# Tuning a helical minibinder against a UPF0145 protein

The target was the UPF0145 protein BMI87_13045 from Paracoccaceae.

Target sequence: MARTCIDCGKSVSFFGSVDGRCQECQLAHIRERSTGETSAEHEEKKKARHKVEQAVLDVVLTTEAVAPFPILERLDIVTAECAFGMNIFRDLFASVRDITGGRSEAVQKTMRDTRKVALDELRREAHALGANAVIGVSLSYTELSGAGNMVLLVASGTAVKAEC

Starting binder: DEEERERLRERLERLLDAMQRFVEDFKEFRRNNGGYYSRTSLLFHLDFIFAIAFEALGFDEEDEESLEYFEEAKRKIYRILAEL

Structure prediction before any mutation:
């Protein structure tokens, strides 16, 4: 059965949730409890997060440069970057490797999931511009040779308002 | 059986220590880099760390004790992360 965040309604993975909340909602829950925020203020923020997430999920992505639907307005080029192996994470990764004793199948699974993360961020950037679609979507992977295992994934496309 | 449980507890405690050190490093990184770090990259790295730790700790999704240990670790990590 698919899991959804009990606060915002977004789909969550086992790794990306705790106590039924996505990562962002869990952090918000802890912080809002510690600051004395009223129940009404908390519920208002949850409704806002849910509304935004639903709108973001509705943004259409296509690799087609010539869309099969009318383009009403071209807004801008959008990009999203997802990087790992950056300096601030390098020591944490090394610590986890020391604890785990090496490679794991989970690393390969996580690499495959990187595409979904970058595309979801692309949707979020497009939604912030008022777009409902991104055309000409492209993904590129770059290994930064000086950093060893550092990988940069870049997603890009043209954010549009379209009839789709 | 009991020795395996103790090894798992030791590994979990080492992971929590590493996460605490990470939080301190992340606070310093933000101070030195004008504040914001990409939410997408942060969430990805957390998922990555959990996935590796999950495999290494011998998680079995059919073993309720394994599920509870991992869920408790996530709770502790998120309390630490909430300080950010």
């Amino acid at each position: 059965m698919a899991r959804t965040c009990i606060d915002c309604g977004k789909s969550v993975s086992f790794f990306g949730s705790v106590d039924g909340r996505c990562q962002e909602c869990q952090l918000a829950h802890i912080r809002e409890r510690s600051t004395g925020e009223t129940s009404a203020e908390h519920e208002e923020k949850k409704k806002a997060r849910h509304k935004v997430e639903q709108a973001v999920l509705d943004v259409v992505l296509t690799t087609e440069a010539v869309a099969p639907f009318p383009i009403l307005e071209r807004l801008d080029i959008v990009t999203a970057e997802c990087a790992f192996g950056m300096n601030i994470f390098r020591d944490l990764f090394a610590s986890v490797r020391d604890i785990t004793g090496g490679r794991s199948e989970a690393v390969q699974k996580t690499m495959r999931d990187t595409r979904k993360v970058a595309l979801d961020e692309l949707r979020r950037e497009a939604h912030a511009l008022g777009a409902n679609a991104v055309i000409g979507v492209s993904l590129s992977y770059t290994e930064l040779s000086g950093a060893g295992n550092m990988v940069l994934l870049v997603a890009s496309g043209t954010a549009v308002k379209a009839e789709c | 059986d009991e020795e395996e449980r103790e090894r798992l507890r030791e590994r979990l405690e080492r992971l929590l220590d590493a996460m605490q050190r990470f939080v301190e490093d992340f606070k310093e990184f933000r101070r030195n880099n004008g504040g914001y770090y990409s939410r997408t990259s942060l969430l990805f790295h957390l998922d990555f760390i959990f996935a590796i730790a999950f495999e290494a700790l011998g998680f079995d999704e059919e073993d309720e004790e394994s599920l509870e240990y991992f869920e408790e670790a996530k709770r502790k990590i998120y309390r630490i992360l909430a300080e950010l």

The 84-residue binder had three helices. The first lay against target Ile88, Phe89, Leu92 and Ile99. The second ran through the middle of the site, reaching from target Glu24 and Glu121 to Phe15 and Thr100. The third covered the target's Phe14–Asp19 loop and the helix beyond it.

All structures and outcomes described here were computational predictions, not experimental measurements. Each design was built on, and compared with, the best so far, called the template.

## The central helix and its neighbors

The first design changed aspartate 47 to glutamate and isoleucine 52 to serine. Asp47 had only grazed target Phe15, Gly16 and Gln23, while Ile52 rested on target Val96, Thr100 and Val107. The modelled interface improved, and this became the template. Glu47 hydrogen-bonded to target Ser13 and settled against Phe15 and Gly16, whereas Ser52 made little contact. Glutamate's extra reach probably helped, though the edits were not separated.

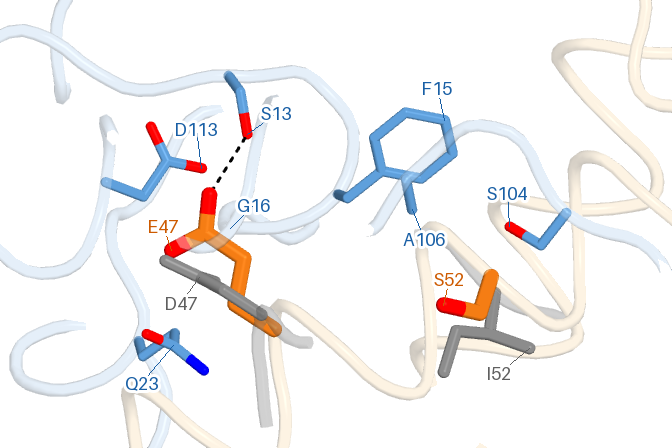
Aspartate 47 to glutamate and isoleucine 52 to serine near target Ser13, Phe15 and Ser104, with old side chains gray, new ones orange and target residues blue. Throughout, dashed lines are the polar contacts of just the one model drawn; the text counts only contacts that most of the models share.

Next came phenylalanine 54 to tyrosine, phenylalanine 59 to leucine, phenylalanine 70 to valine and arginine 75 to histidine. The phenylalanines had clustered around target Phe14 and Phe15, and Arg75 formed a salt bridge with target Asp19. The calculation disfavored the set. Tyr54 lost Phe14, Leu59 lost steady contact, Val70 kept Phe14, and His75 offered Asp19 a hydrogen bond instead. Thinner aromatic packing and the missing charge pair may both have mattered.

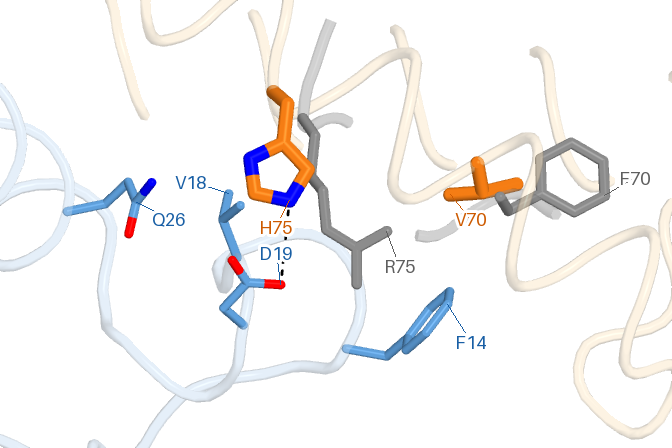
Arginine 75 to histidine and phenylalanine 70 to valine beside target Phe14, Val18 and Asp19.

Another design paired arginine 39 to isoleucine with phenylalanine 48 to asparagine. Arg39 had bridged to target Glu24 while sitting near the like-charged Arg31; Phe48 touched target Phe84, Phe93, Ala106, Val107 and Thr110. The prediction hardly moved, so the template stayed. Ile39 had no stable partner and Asn48 touched only target Lys109, suggesting that neither original residue was essential.

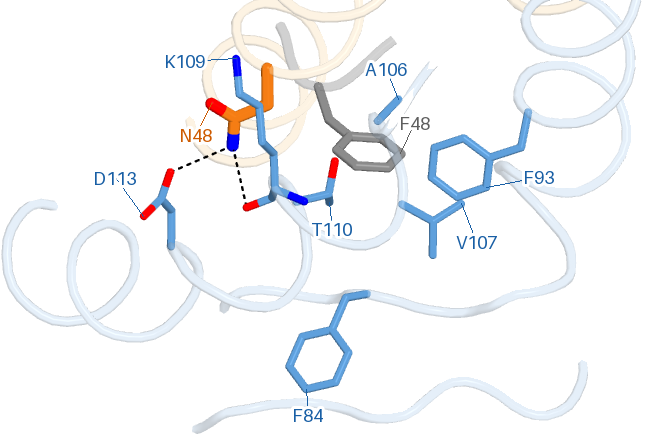
Phenylalanine 48 to asparagine among target Phe84, Phe93, Val107 and Lys109.

Phenylalanine 50 to leucine altered a residue lying against target Phe15. The design came out level in the prediction and was not kept. Leu50 merely brushed Phe15, so that contact apparently contributed little.

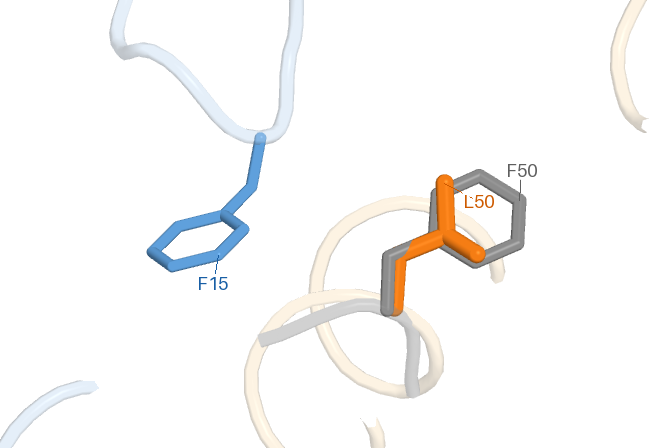
Phenylalanine 50 to leucine beside target Phe15.

Arginine 39 to glutamate was combined with phenylalanine 44 to isoleucine. Arg39 had paired with target Glu24, and Phe44 spanned target Cys82, Phe84 and the helix from Thr110 to Val117. The calculation showed no clear preference, leaving the template unchanged. Glu39 formed a salt bridge with target Arg31, while Ile44 retained only Val117. A gain and a loss may have cancelled.

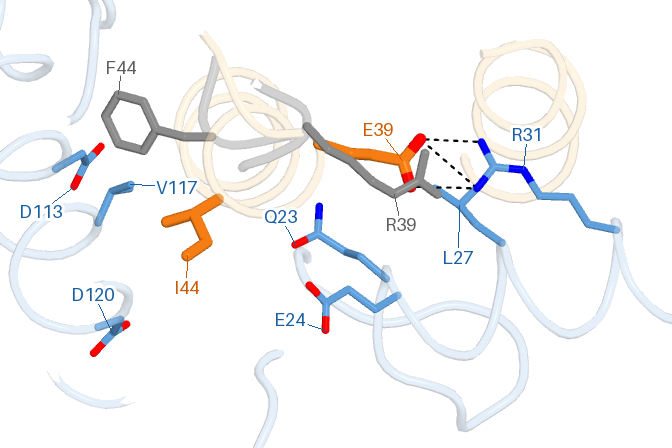
Phenylalanine 44 to isoleucine and arginine 39 to glutamate near target Glu24, Arg31 and Val117.

## The flanking helices and the central contacts

One design carried arginine 14 to isoleucine, methionine 19 to tyrosine, leucine 43 to glutamate and alanine 53 to lysine. The old residues had met, respectively, target Ile99, Leu92, Gln23 with Glu24, and, faintly, Val96 and Thr100. The modelled interface deteriorated. Ile14 and Tyr19 found no lasting contact, Lys53 skimmed target Asp91, and Glu43 sat near target Glu24. Lost packing and repulsion between the glutamates were plausible causes.

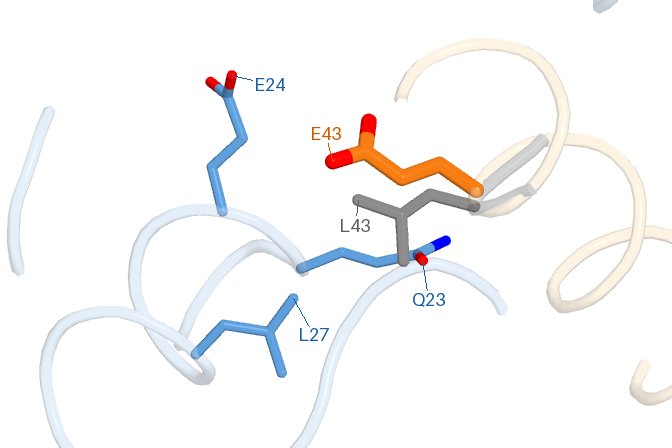
Leucine 43 to glutamate beside target Gln23, Glu24 and Leu27.

The next edits were arginine 11 to lysine, serine 41 to alanine, alanine 51 to aspartate and tyrosine 78 to arginine. Arg11 had touched target Ile99, Ser41 bonded to the target's Ala83 backbone, and Ala51 met target Phe15. Tyr78 lay across target Val18, Gln23, Gln26 and Leu27, hydrogen-bonding to Gln23. This design came out behind in the prediction, and the binder shifted. Lys11 kept Ile99, Ala41 met target Val117, and Asp51 bonded to target Ser13 and Phe15, but Arg78 left the tyrosine's site for Phe15. Vacating that site may have been costly, though the shift blurred individual effects.

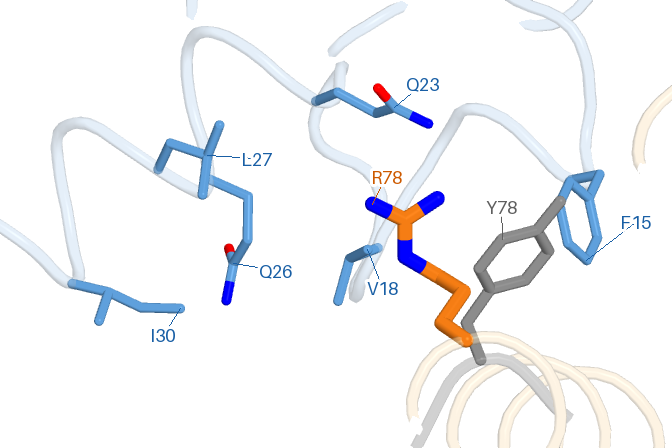
Tyrosine 78 to arginine near target Phe15, Val18, Gln23 and Leu27.

Alanine 51 to isoleucine and tyrosine 78 to methionine revisited the contacts with target Phe15 and the patch around Gln23. Together they were expected to hurt binding. Ile51 added target Gly16, and Met78 preserved the tyrosine's packing but not its hydrogen bond. That bond may matter, although both replacements of Tyr78 came with an edit at position 51.

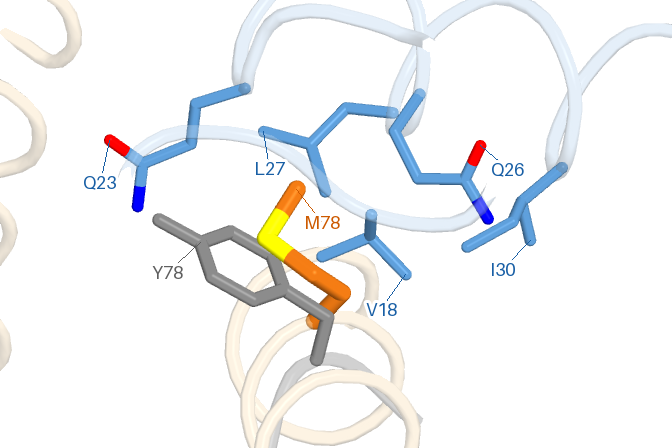
Tyrosine 78 to methionine against target Val18, Gln23, Gln26 and Leu27.

Phenylalanine 22 to leucine, serine 41 to aspartate, phenylalanine 48 to glutamine and glutamate 71 to leucine were tried together. Phe22 had nestled against target Ile88, Phe89 and Leu92, and Phe48 near target Phe93 and Val107. Ser41 and Glu71 bonded to the target backbone at Ala83 and Asp19, respectively. The calculation strongly disfavored this design and could not place it reliably. Without trustworthy contacts, no single edit could be blamed.

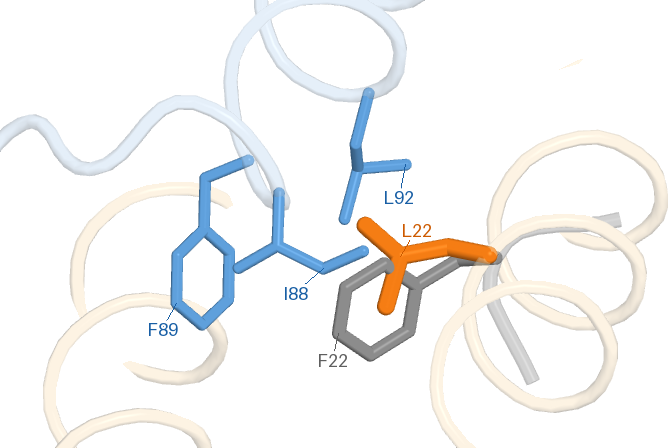
Phenylalanine 22 to leucine, laid onto the template's pose, beside target Ile88, Phe89 and Leu92.

Glutamate 47 to tyrosine replaced the side chain that bonded to target Ser13 and lay against Phe15 and Gly16. The modelled interface deteriorated sharply. Tyr47 touched target Gly16 and Gln23, losing Ser13 and Phe15, and the binder's Arg39 lost its salt bridge. The loop probably suited a slender hydrogen-bond acceptor better than a bulky ring.

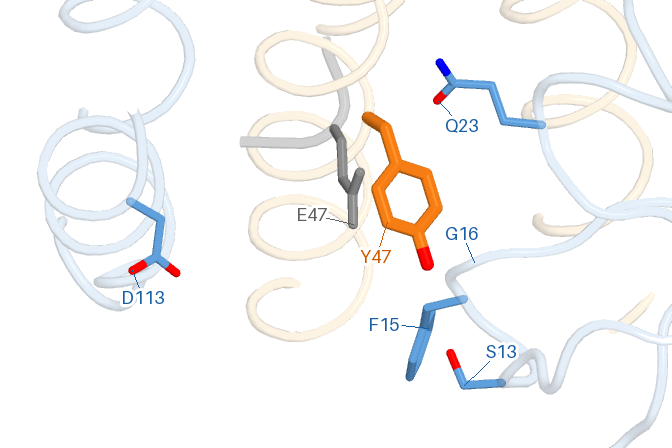
Glutamate 47 to tyrosine near target Ser13, Phe15, Gly16 and Gln23.

## The two ends of the central helix

Arginine 39 to tyrosine and glutamate 55 to arginine changed the partner of target Glu24 and an acid near target Glu105. Predicted binding was essentially unchanged, and the template stood. Tyr39 leaned on target Leu27 and hydrogen-bonded to Arg31, while Arg55 met target Phe15. Position 39 again seemed tolerant.

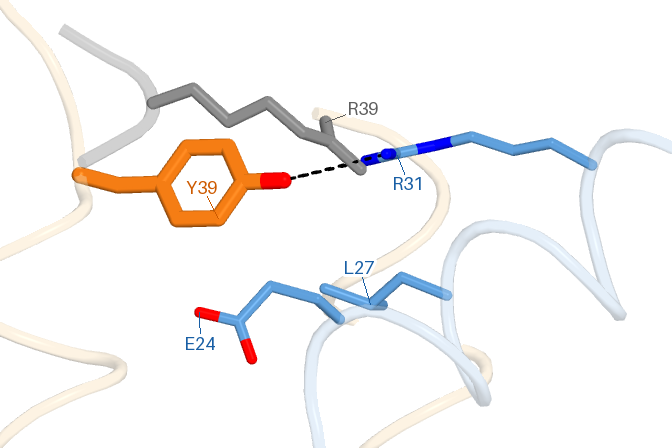
Arginine 39 to tyrosine beside target Glu24, Leu27 and Arg31.

Arginine 39 to glutamate returned, with threonine 40 to arginine, phenylalanine 48 to lysine and alanine 51 to glutamate. Arg39 had paired with target Glu24, Thr40 bonded to target Glu121, Phe48 filled the patch near target Phe93, and Ala51 touched target Phe15. The calculation favored the combination, making it the template. Glu39 paired with target Arg31, and Arg40 bridged target Glu24 and Glu121 despite nearby Arg124. Lys48 kept only target Thr110, and Glu51 stayed on Phe15. Better charge matching was a likely reason, though no edit was isolated.

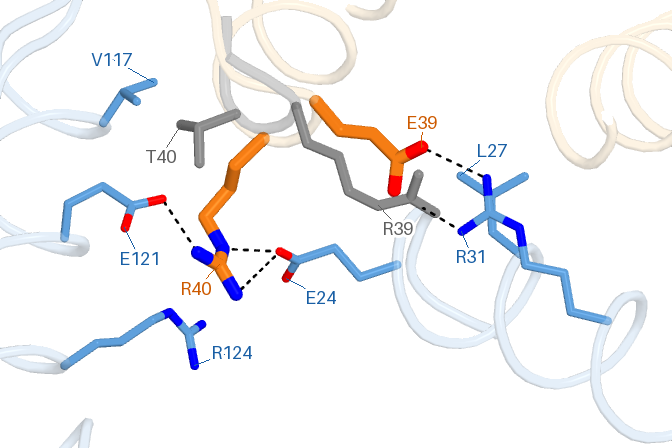
Threonine 40 to arginine and arginine 39 to glutamate among target Glu24, Arg31, Glu121 and Arg124.

Then came serine 41 to threonine, serine 52 to methionine, alanine 56 to arginine and leucine 67 to alanine. Ser41 now barely reached the target's Cys82–Ala83 strand, Ser52 touched target Val107, Ala56 met target Thr100 and Arg103, and Leu67 rested on target Phe14. This design came out ahead in the prediction and took over as template. Thr41 met target Phe84, Met52 reached target Val96 and Val107, and Arg56 bonded to the target backbone at Gly101 and Arg103. These gains presumably outweighed Ala67's fading contact with Phe14.

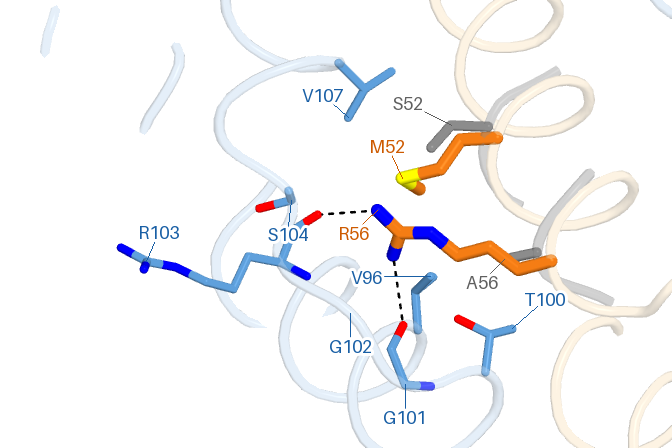
Alanine 56 to arginine and serine 52 to methionine near target Val96, Gly101, Arg103 and Val107.

## Contacts along the target's loops and helices

Lysine 48 to leucine accompanied glutamate 71 to arginine. Lys48 had lain against target Thr110 and Met111, and Glu71 bonded to the backbone of target Asp19, close to its acidic side chain. The pair was expected to hurt binding badly. Leu48 moved to target Lys109 and Thr110, while Arg71 only grazed target Phe14. Arginine found no salt bridge with Asp19, and losing the backbone bond may have contributed.

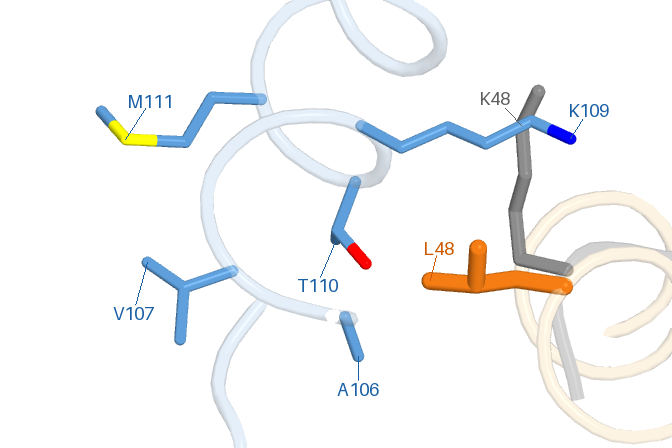
Lysine 48 to leucine near target Lys109, Thr110 and Met111.

Arginine 11 to lysine was now tried alone, at a residue that hydrogen-bonded to the backbone of target Ile99. The modelled interface improved, and the edit joined the template. Lys11 lay against Ile99 without that bond, so the contacts did not explain the gain.

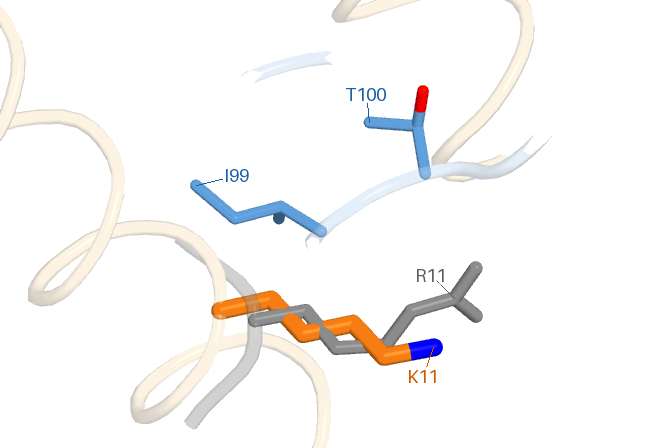
Arginine 11 to lysine beside target Ile99 and Thr100.

Glutamate 71 to tyrosine changed only the partner of the target's Asp19 backbone. The design fell far behind in the prediction. Tyr71 rested on target Phe14 and lost the bond. Leucine and arginine here had also appeared in heavily disfavored designs, suggesting that a carboxylate accepting a backbone hydrogen bond was worth the nearby negative charge.

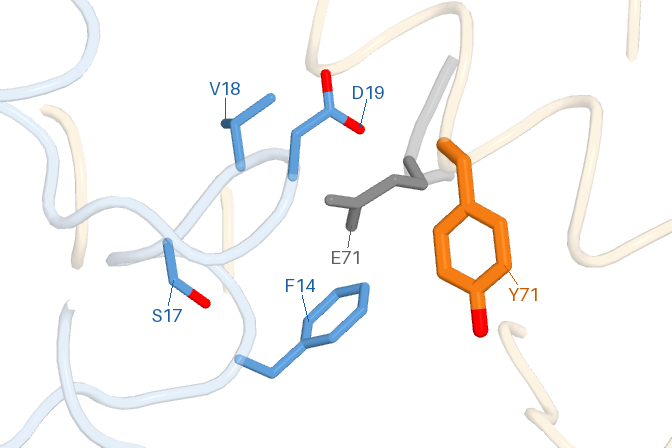
Glutamate 71 to tyrosine near target Phe14, Val18 and Asp19.

## The whole interface

The best design was the template carrying Lys11, along with Glu39, Arg40, Thr41, Glu47, Lys48, Glu51, Met52, Arg56 and Ala67. It had a confidently modelled interface and came out far ahead of the start in the prediction.

Final binder: DEEERERLREKLERLLDAMQRFVEDFKEFRRNNGGYYSERTLLFHLEKIFEMAFERLGFDEEDEESAEYFEEAKRKIYRILAEL

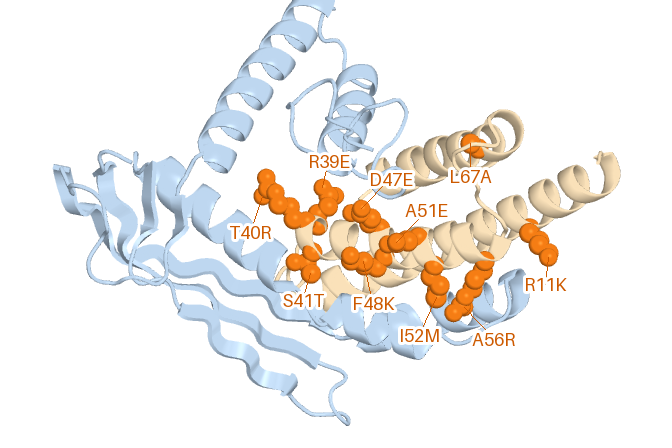
The final complex, with the target pale blue, the binder pale orange and side chains that differ from the start as orange spheres.

The predictions most clearly favored glutamates at binder positions 47 and 71, bonding to target Ser13 and the Asp19 backbone. Tyrosine at either was strongly disfavored, and lysine was preferred over arginine at 11.

Evidence from combined edits was less certain. It favored binder Glu39 and Arg40 facing opposite charges, Met52 on target Val107, and Arg56 reaching the loop backbone. It also supported keeping binder aromatics around target Phe14 and Phe15, Phe22 on the hydrophobic patch at target Phe89, Arg75 opposite target Asp19, and Tyr78 bonded to target Gln23. Binder positions 39 and 50 looked forgiving, and 48 needed no ring. The calculations argued against putting an acid at 43 beside target Glu24, or trading well-placed hydrogen bonds for bulk.